Engineer: The target is acylphosphatase from Anaerosacchariphilus polymeriproducens: MFWGKFKDFLLIGKSETINLPIFSETKIIRKSISFEGQVQNVGFRMETKLLAEKLGLTGKAINLYDGTVFVELQGTQEKIDFLITCLYQVRRIEITNYTINDLPLVEDEVSFIIR

The starting antibody Fv, numbered sequentially along each chain, is: VH: QVQLVQSGAEVKKPGSSVKVSCKASGGSIYFLPVGWVRQAPGQGLEWVGSVVPALSSTNYARKFQGRVTITADKSSNIAYMELTSLRFEDTAVYYCARSWILFDPSGNILGPYSTDVWGQGTTVTVSS VL: QSALTQPPSASGSPGQSVTISCTGTYNDIGAYDLVSWYQQHAGKVPKLMIFEVSERPSGVPDRFSGSKSGNTASLTVSGLQAEDEADYYCSSLDVSLRAIVFGGGTKLTVL

Backbone model:
Amino acid sequence: MFWGKFKDFLLIGKSETINLPIFSETKIIRKSISFEGQVQNVGFRMETKLLAEKLGLTGKAINLYDGTVFVELQGTQEKIDFLITCLYQVRRIEITNYTINDLPLVEDEVSFIIR
Amino acid sequence: QVQLVQSGAEVKKPGSSVKVSCKASGGSIYFLPVGWVRQAPGQGLEWVGSVVPALSSTNYARKFQGRVTITADKSSNIAYMELTSLRFEDTAVYYCARSWILFDPSGNILGPYSTDVWGQGTTVTVSS
Amino acid sequence: QSALTQPPSASGSPGQSVTISCTGTYNDIGAYDLVSWYQQHAGKVPKLMIFEVSERPSGVPDRFSGSKSGNTASLTVSGLQAEDEADYYCSSLDVSLRAIVFGGGTKLTVL
Repeated sequence: MFWGKFKDFLLIGKSETINLPIFSETKIIRKSISFEGQVQNVGFRMETKLLAEKLGLTGKAINLYDGTVFVELQGTQEKIDFLITCLYQVRRIEITNYTINDLPLVEDEVSFIIR
Repeated sequence: QVQLVQSGAEVKKPGSSVKVSCKASGGSIYFLPVGWVRQAPGQGLEWVGSVVPALSSTNYARKFQGRVTITADKSSNIAYMELTSLRFEDTAVYYCARSWILFDPSGNILGPYSTDVWGQGTTVTVSS
Repeated sequence: QSALTQPPSASGSPGQSVTISCTGTYNDIGAYDLVSWYQQHAGKVPKLMIFEVSERPSGVPDRFSGSKSGNTASLTVSGLQAEDEADYYCSSLDVSLRAIVFGGGTKLTVL
């Protein structure tokens, strides 16, 4: 219930304490991801922000005019992969393609923002 | 929309192995939870197992533990189910399907609970 | 052997309603609201008709409805049509097995 419903639960509201899987990686990387499909006006950026905050990832999410959502994420590869896997499970979101690129780290970034 | 297209029918001898492929389009296999379900002739549906490739997570039904390996190849966008030490009762249609996954409050995978997009099925016949 | 119990057959006349039961335990149907129902015509792939007890995927007519009470889930098909003649399977997550378990199937005949 919680994590299949977790995606629905996050959208409806907050609130139960959720502990994440044990992650072991320590290397910090930064990626950009362009998501294509039914990704705008379906709560994509808010779901991404909530997941990023739970995972301790920083970065941003932006709707682009071409209908894609552009995301930057900074943290470990394990956590980035977990976040993207969760986004695939959100029923309102349909990701049909993505493009991932490496980015330089951003120093002193402390939050995940939606633009 | 995600679509799943499976490899063609196979005829195998007892004791051999089979590897069924499931190619995804309209989505990445790497982040796509993929389940496998089989159906013997005249019988019902039976869960075989699943993979979530990005999380390096597999789950196999107890009956198949030790004989099944479920994998995915990110570059080709294909998932695979390999079943070894084949027996006559393994004769079935094998389906791949997109799975929905329940996570517990700690973020651990509790298991699959639904499958919504199905491949066309692959008939595996085990005969001498 | 199926973990969930369904009647092996059910029937109704066109325009009538039929309800198919699916009984499990506290480890599956009783644990979470995660029951699914699949329709399978002869020689065809299964099609998801109901998920999460009572939700319909896009394109499934509202004459298909689902419910659950305790360890028993039900699929109701109202306004029966000839095309509804098929096998119907329930399924649930089993939390102890960490896997999907299926019912044995119900052959629905439209008289």

Analyst: All structures and outcomes here are computed, and none has experimental confirmation.

Engineer: What does heavy-chain proline 33 to alanine do?

Analyst: Predicted binding is improved, making this the parent. In CDR-H1, Pro33 rests against target Gln89, which alanine only grazes. The antibody resettles, bringing heavy-chain Leu32 against target Tyr88 and heavy-chain Ser114 into a hydrogen bond with target Arg91. Removing the rigid ring may allow that fit.

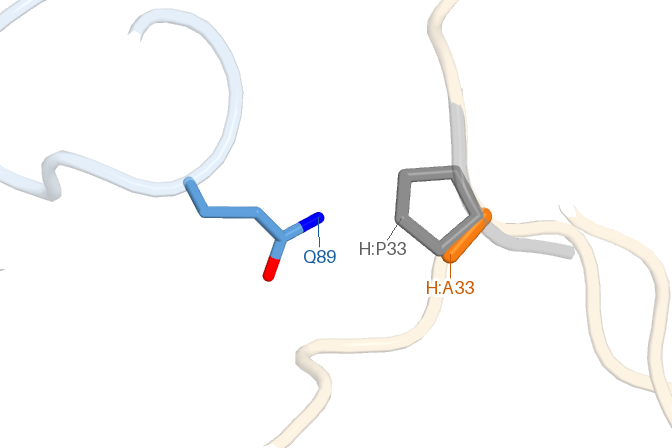
Heavy-chain proline 33 to alanine beside target Gln89, with the old side chain gray, the new one orange and the target blue. In every panel, a dashed line is a polar contact in that particular model; the text goes by what most predictions agree on, which may be fewer bonds.

Engineer: And heavy-chain isoleucine 101 to phenylalanine?

Analyst: A large predicted gain, and it becomes the parent. This CDR-H3 residue keeps its packing and backbone hydrogen bond with target Gln89, and now reaches Thr85 too, probably because the ring covers more of the helix. As the pose adjusts, heavy-chain Ser28 and Arg98 engage target Tyr88.

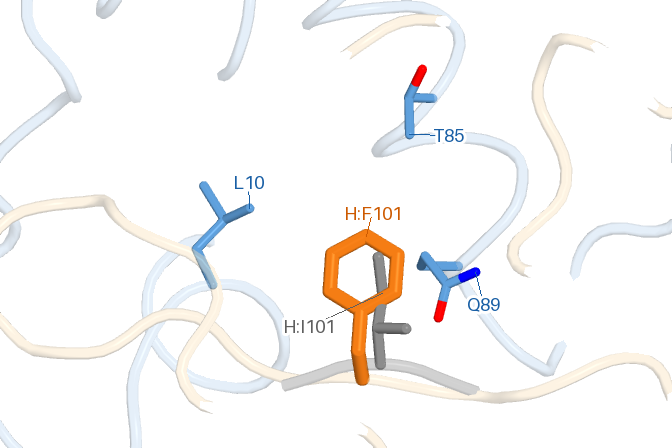
Heavy-chain isoleucine 101 to phenylalanine, with target Leu10, Thr85 and Gln89.

Engineer: What about heavy-chain leucine 55 to tyrosine, tyrosine 113 to glutamine and serine 114 to arginine?

Analyst: That variant is predicted to bind far more weakly, so the parent stays. In CDR-H2, Leu55 lies on target Phe82 and Thr85, whereas tyrosine moves to Asn19, Leu20 and Pro21. Both CDR-H3 edits lose hydrogen bonds to target Arg91, and the antibody shifts. No single edit can be blamed.

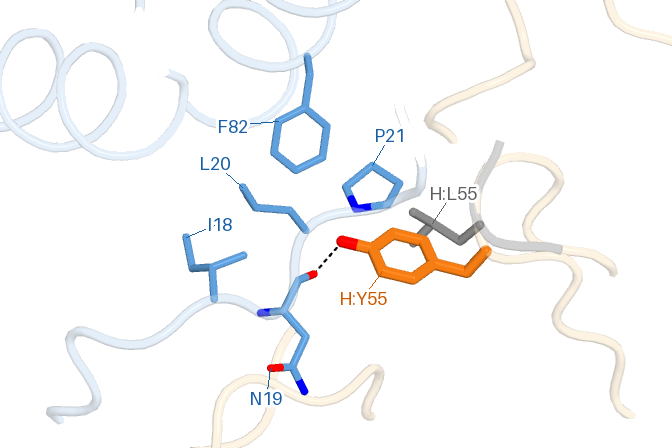
Heavy-chain leucine 55 to tyrosine near target Asn19, Leu20, Pro21 and Phe82, with the old binder laid onto the new pose.

Engineer: How about heavy-chain tyrosine 30 to arginine and serine 106 to asparagine, with light-chain phenylalanine 51 to leucine?

Analyst: Predicted binding is essentially unchanged, and the parent is kept. Arg30 replaces a hydrogen bond to target Asp81 with a salt bridge. Position 106 remains peripheral, and framework Leu51 still lies against target Arg91. Elsewhere, gains and losses around target Tyr88, Gln89 and Arg91 may cancel.

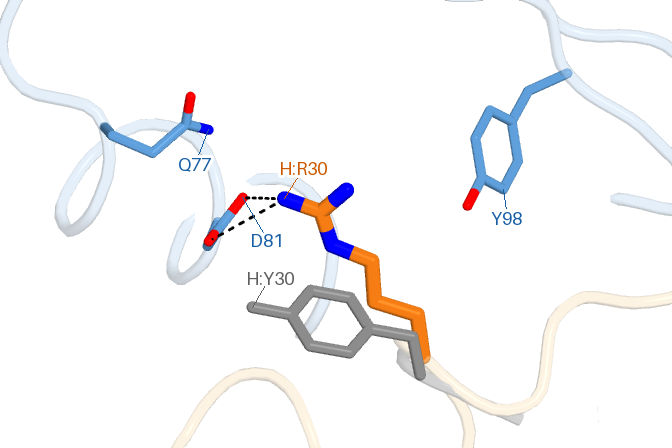
Heavy-chain tyrosine 30 to arginine, with target Gln77, Asp81 and Tyr98.

Engineer: What happens with heavy-chain tyrosine 30 to tryptophan, phenylalanine 31 to leucine and serine 114 to alanine?

Analyst: Predicted affinity falls sharply, and the edits are dropped. In the parent, Phe31 spreads across target Asp81, Ile84, Thr85, Tyr88 and Tyr98, while Tyr30 and Ser114 hydrogen-bond to the target. Leucine may cover that patch poorly, but the variant has no reliable placement from which to read new contacts.

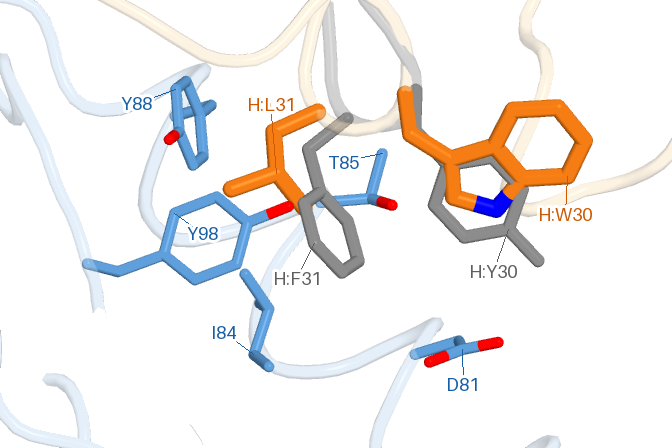
Heavy-chain phenylalanine 31 to leucine and tyrosine 30 to tryptophan, laid onto the earlier pose beside target Asp81, Ile84, Thr85, Tyr88 and Tyr98.

Engineer: And heavy-chain leucine 32 to isoleucine?

Analyst: It is expected to be a stronger binder and takes over as parent. Both side chains sit against target Tyr88, and heavy-chain Ser28 actually loses its hydrogen bond to target Tyr98. The contacts don't explain the gain, though branching nearer the backbone might steady CDR-H1.

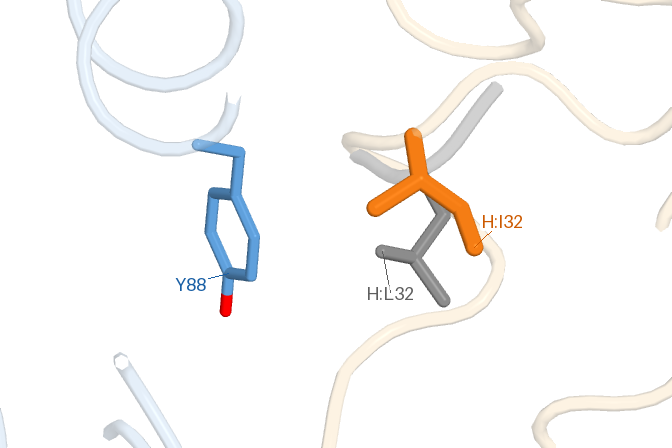
Heavy-chain leucine 32 to isoleucine beside target Tyr88.

Engineer: What of heavy-chain arginine 98 to tyrosine, phenylalanine 101 to valine and leucine 102 to phenylalanine?

Analyst: A large predicted loss, so the parent stands. Position 98 gives up its hydrogen bond to the backbone of target Tyr88. Val101 keeps the backbone bond to target Gln89 but no longer covers it or Thr85, and position 102 loses a faint contact with target Leu11. The pose moves, plausibly because CDR-H3 grips less of the helix.

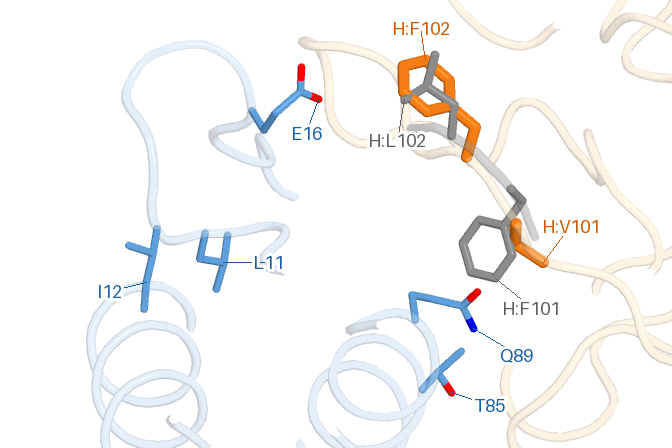
Heavy-chain phenylalanine 101 to valine and leucine 102 to phenylalanine, with target Leu11, Ile12, Thr85 and Gln89.

Engineer: What does heavy-chain tyrosine 30 to glutamine do alone?

Analyst: Predicted binding is greatly reduced, and the edit is discarded. Tyr30 only brushes target Asp81 in this parent, yet with glutamine no dependable pose emerges. So light a contact doesn't account for that, and since arginine is tolerated in an earlier combination, a ring does not seem essential.

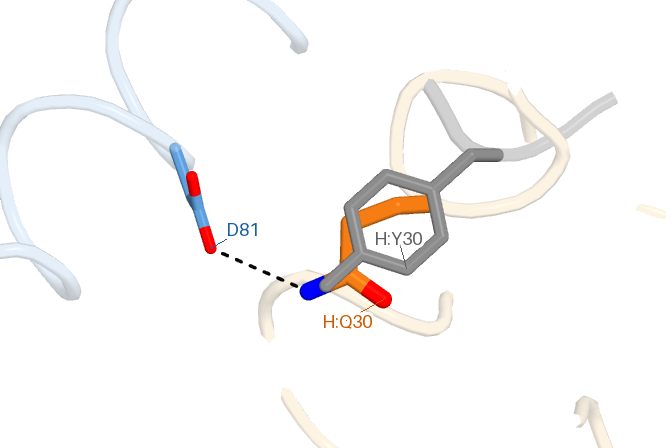
Heavy-chain tyrosine 30 to glutamine beside target Asp81.

Engineer: How do heavy-chain leucine 55 to isoleucine, phenylalanine 103 to leucine and aspartate 104 to glutamate fare?

Analyst: The variant is expected to be a much weaker binder and is set aside. Ile55 keeps target Phe82 but loses Thr85. Leu103 keeps target Cys86 and gains Leu10, but leaves Ile18 and Phe82, while position 104 stays marginal. Heavy-chain Pro105 also loses its backbone pairing with target Asn19. Thinner hydrophobic packing may be loosening CDR-H3.

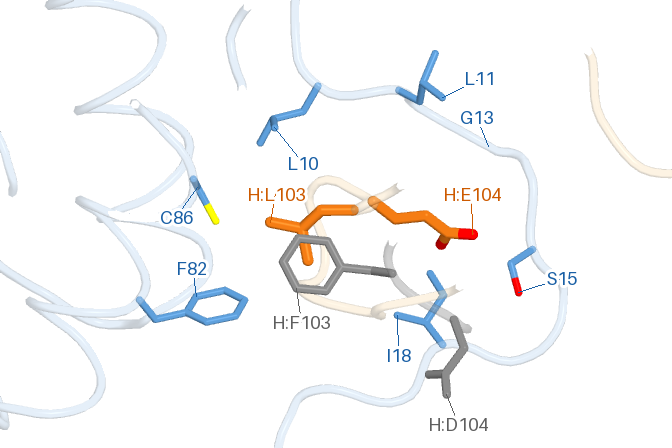
Heavy-chain phenylalanine 103 to leucine and aspartate 104 to glutamate, with target Leu10, Ile18, Phe82 and Cys86.

Engineer: And heavy-chain phenylalanine 31 to tyrosine?

Analyst: Predicted affinity holds about level, so the parent keeps phenylalanine. Tyrosine covers the same patch and adds a hydrogen bond to target Asp81. That bond may only repay the cost of taking the polar groups out of water.

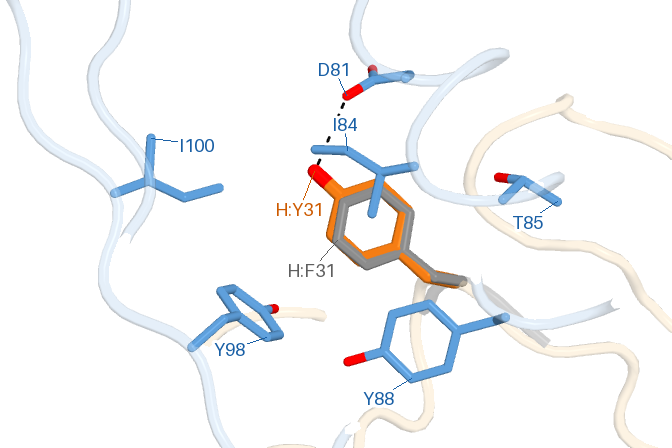
Heavy-chain phenylalanine 31 to tyrosine among target Asp81, Ile84, Thr85, Tyr88 and Tyr98.

Engineer: What about heavy-chain proline 105 to phenylalanine?

Analyst: It is predicted to bind much more weakly and is not carried forward. Pro105 nestles against target Ile12 and makes backbone hydrogen bonds to Asn19. Phenylalanine holds no lasting contact, and the pose changes. Proline's constrained backbone probably shapes the CDR-H3 tip for that pairing.

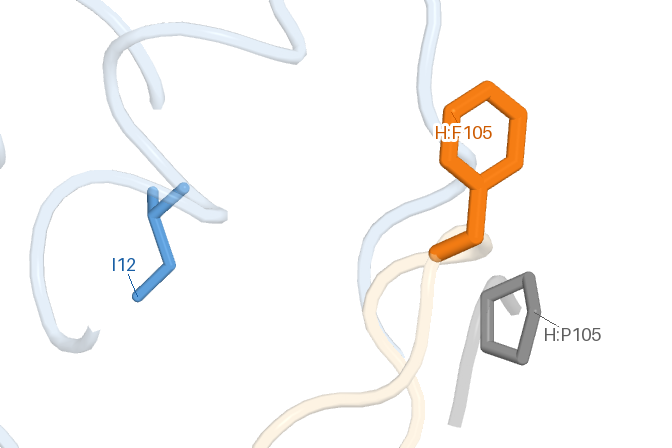
Heavy-chain proline 105 to phenylalanine beside target Ile12.

Engineer: What comes of heavy-chain glycine 27 to serine, threonine 58 to isoleucine and proline 112 to leucine?

Analyst: Predicted affinity rises, and all three enter the parent. Like glycine, Ser27 skims target Ile95 and Thr96, and it adds a light touch on Tyr88. Positions 58 and 112 make no persistent target contact before or after. Heavy-chain Leu102 settles onto target Leu10, while heavy-chain Gln1 and Arg98 lose hydrogen bonds. The benefit may be indirect and can't be assigned to one edit.

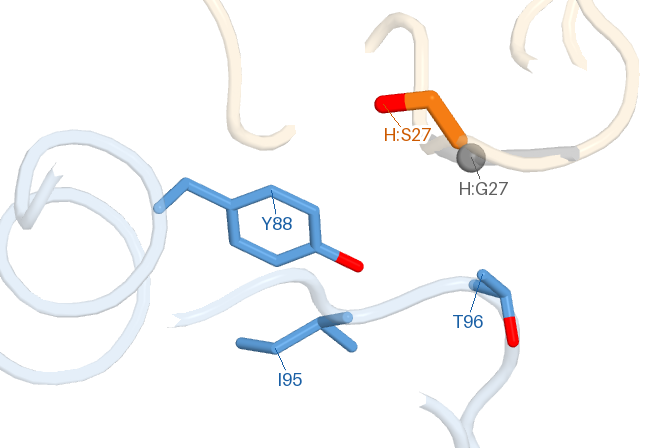
Heavy-chain glycine 27 to serine, with target Tyr88, Ile95 and Thr96.

Engineer: And heavy-chain tryptophan 100 to methionine?

Analyst: Predicted binding is about the same, so tryptophan stays. Trp100 lies on target Gln89 and Arg91, while methionine hardly reaches Gln89. Heavy-chain Tyr113 loses its bond to target Arg91, but a new salt bridge from heavy-chain Arg98 to target Glu94 may compensate.

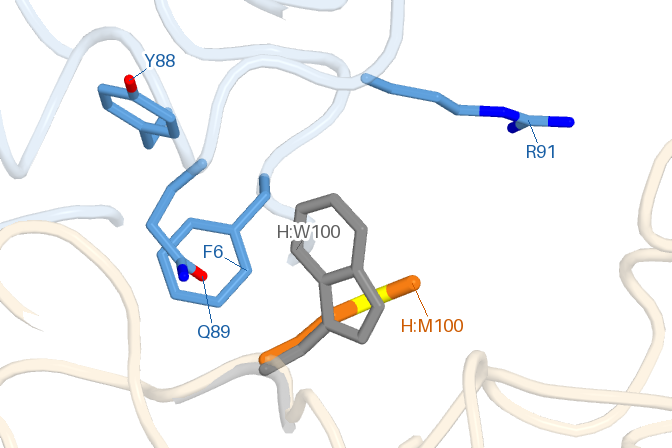
Heavy-chain tryptophan 100 to methionine, with target Tyr88, Gln89 and Arg91.

Engineer: How about heavy-chain tyrosine 30 to leucine and phenylalanine 31 to asparagine, with light-chain leucine 34 to tyrosine?

Analyst: A steep predicted loss, leaving the parent in place. In the parent, Tyr30 bonds to target Asp81, Phe31 covers its broad patch, and CDR-L1 Leu34 meets target Ile12. The variant cannot be placed with confidence. Small, polar asparagine seems ill suited to replace Phe31, though the other edits could also be responsible.

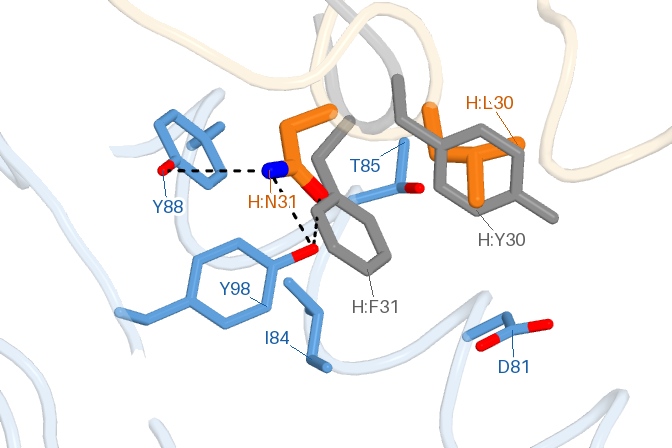
Heavy-chain phenylalanine 31 to asparagine and tyrosine 30 to leucine, with target Asp81, Ile84, Thr85, Tyr88 and Tyr98.

Engineer: What does heavy-chain leucine 102 to phenylalanine do alone?

Analyst: Predicted binding is reduced, so leucine is retained. Leu102 fits against target Phe9 and Leu10, but phenylalanine finds no stable contact, and neighboring heavy-chain Phe103 loses target Cys86. The ring is probably the wrong shape for this spot.

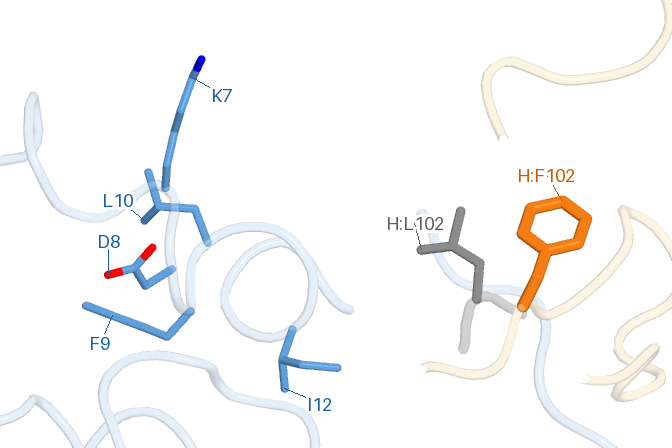
Heavy-chain leucine 102 to phenylalanine, with target Phe9, Leu10 and Ile12.

Engineer: Which design is best overall?

Analyst: The one carrying heavy-chain Ser27, Ile32, Ala33, Ile58, Phe101 and Leu112. Its interface is modelled with confidence, and it is predicted to bind far more tightly than the start: VH: QVQLVQSGAEVKKPGSSVKVSCKASGSSIYFIAVGWVRQAPGQGLEWVGSVVPALSSINYARKFQGRVTITADKSSNIAYMELTSLRFEDTAVYYCARSWFLFDPSGNILGLYSTDVWGQGTTVTVSS VL: QSALTQPPSASGSPGQSVTISCTGTYNDIGAYDLVSWYQQHAGKVPKLMIFEVSERPSGVPDRFSGSKSGNTASLTVSGLQAEDEADYYCSSLDVSLRAIVFGGGTKLTVL

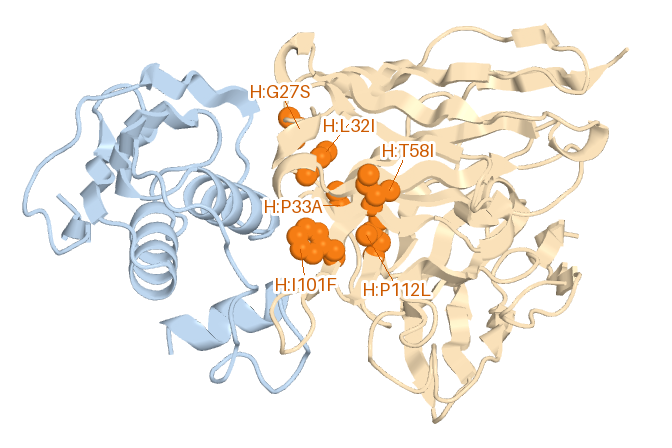
The final complex, with the target pale blue, the binder pale orange and side chains that differ from the start as orange spheres.

Engineer: What does this target want from a binder?

Analyst: The predictions favor hydrophobic coverage of the target helix from Asp81 to Gln89. On the heavy chain, that means phenylalanine or tyrosine at 31, phenylalanine at 101, isoleucine at 32 and alanine at 33. Leu55 and Phe103 seem worth keeping against target Phe82, though they change only in combinations. Heavy-chain Leu102 suits target Phe9 and Leu10, and Pro105 supports backbone pairing with target Asn19. Tyrosine, or possibly arginine, fits heavy-chain position 30 beside target Asp81, while position 100 also accepts methionine. The light chain contributes Leu34 against target Ile12 and a salt bridge from Glu52 to target Arg91.

The predictions disfavor heavy-chain glutamine at 30, phenylalanine at 102 or 105, and combinations that shrink the rings at 31, 101 or 103. An extra hydrogen bond alone does not guarantee a predicted gain.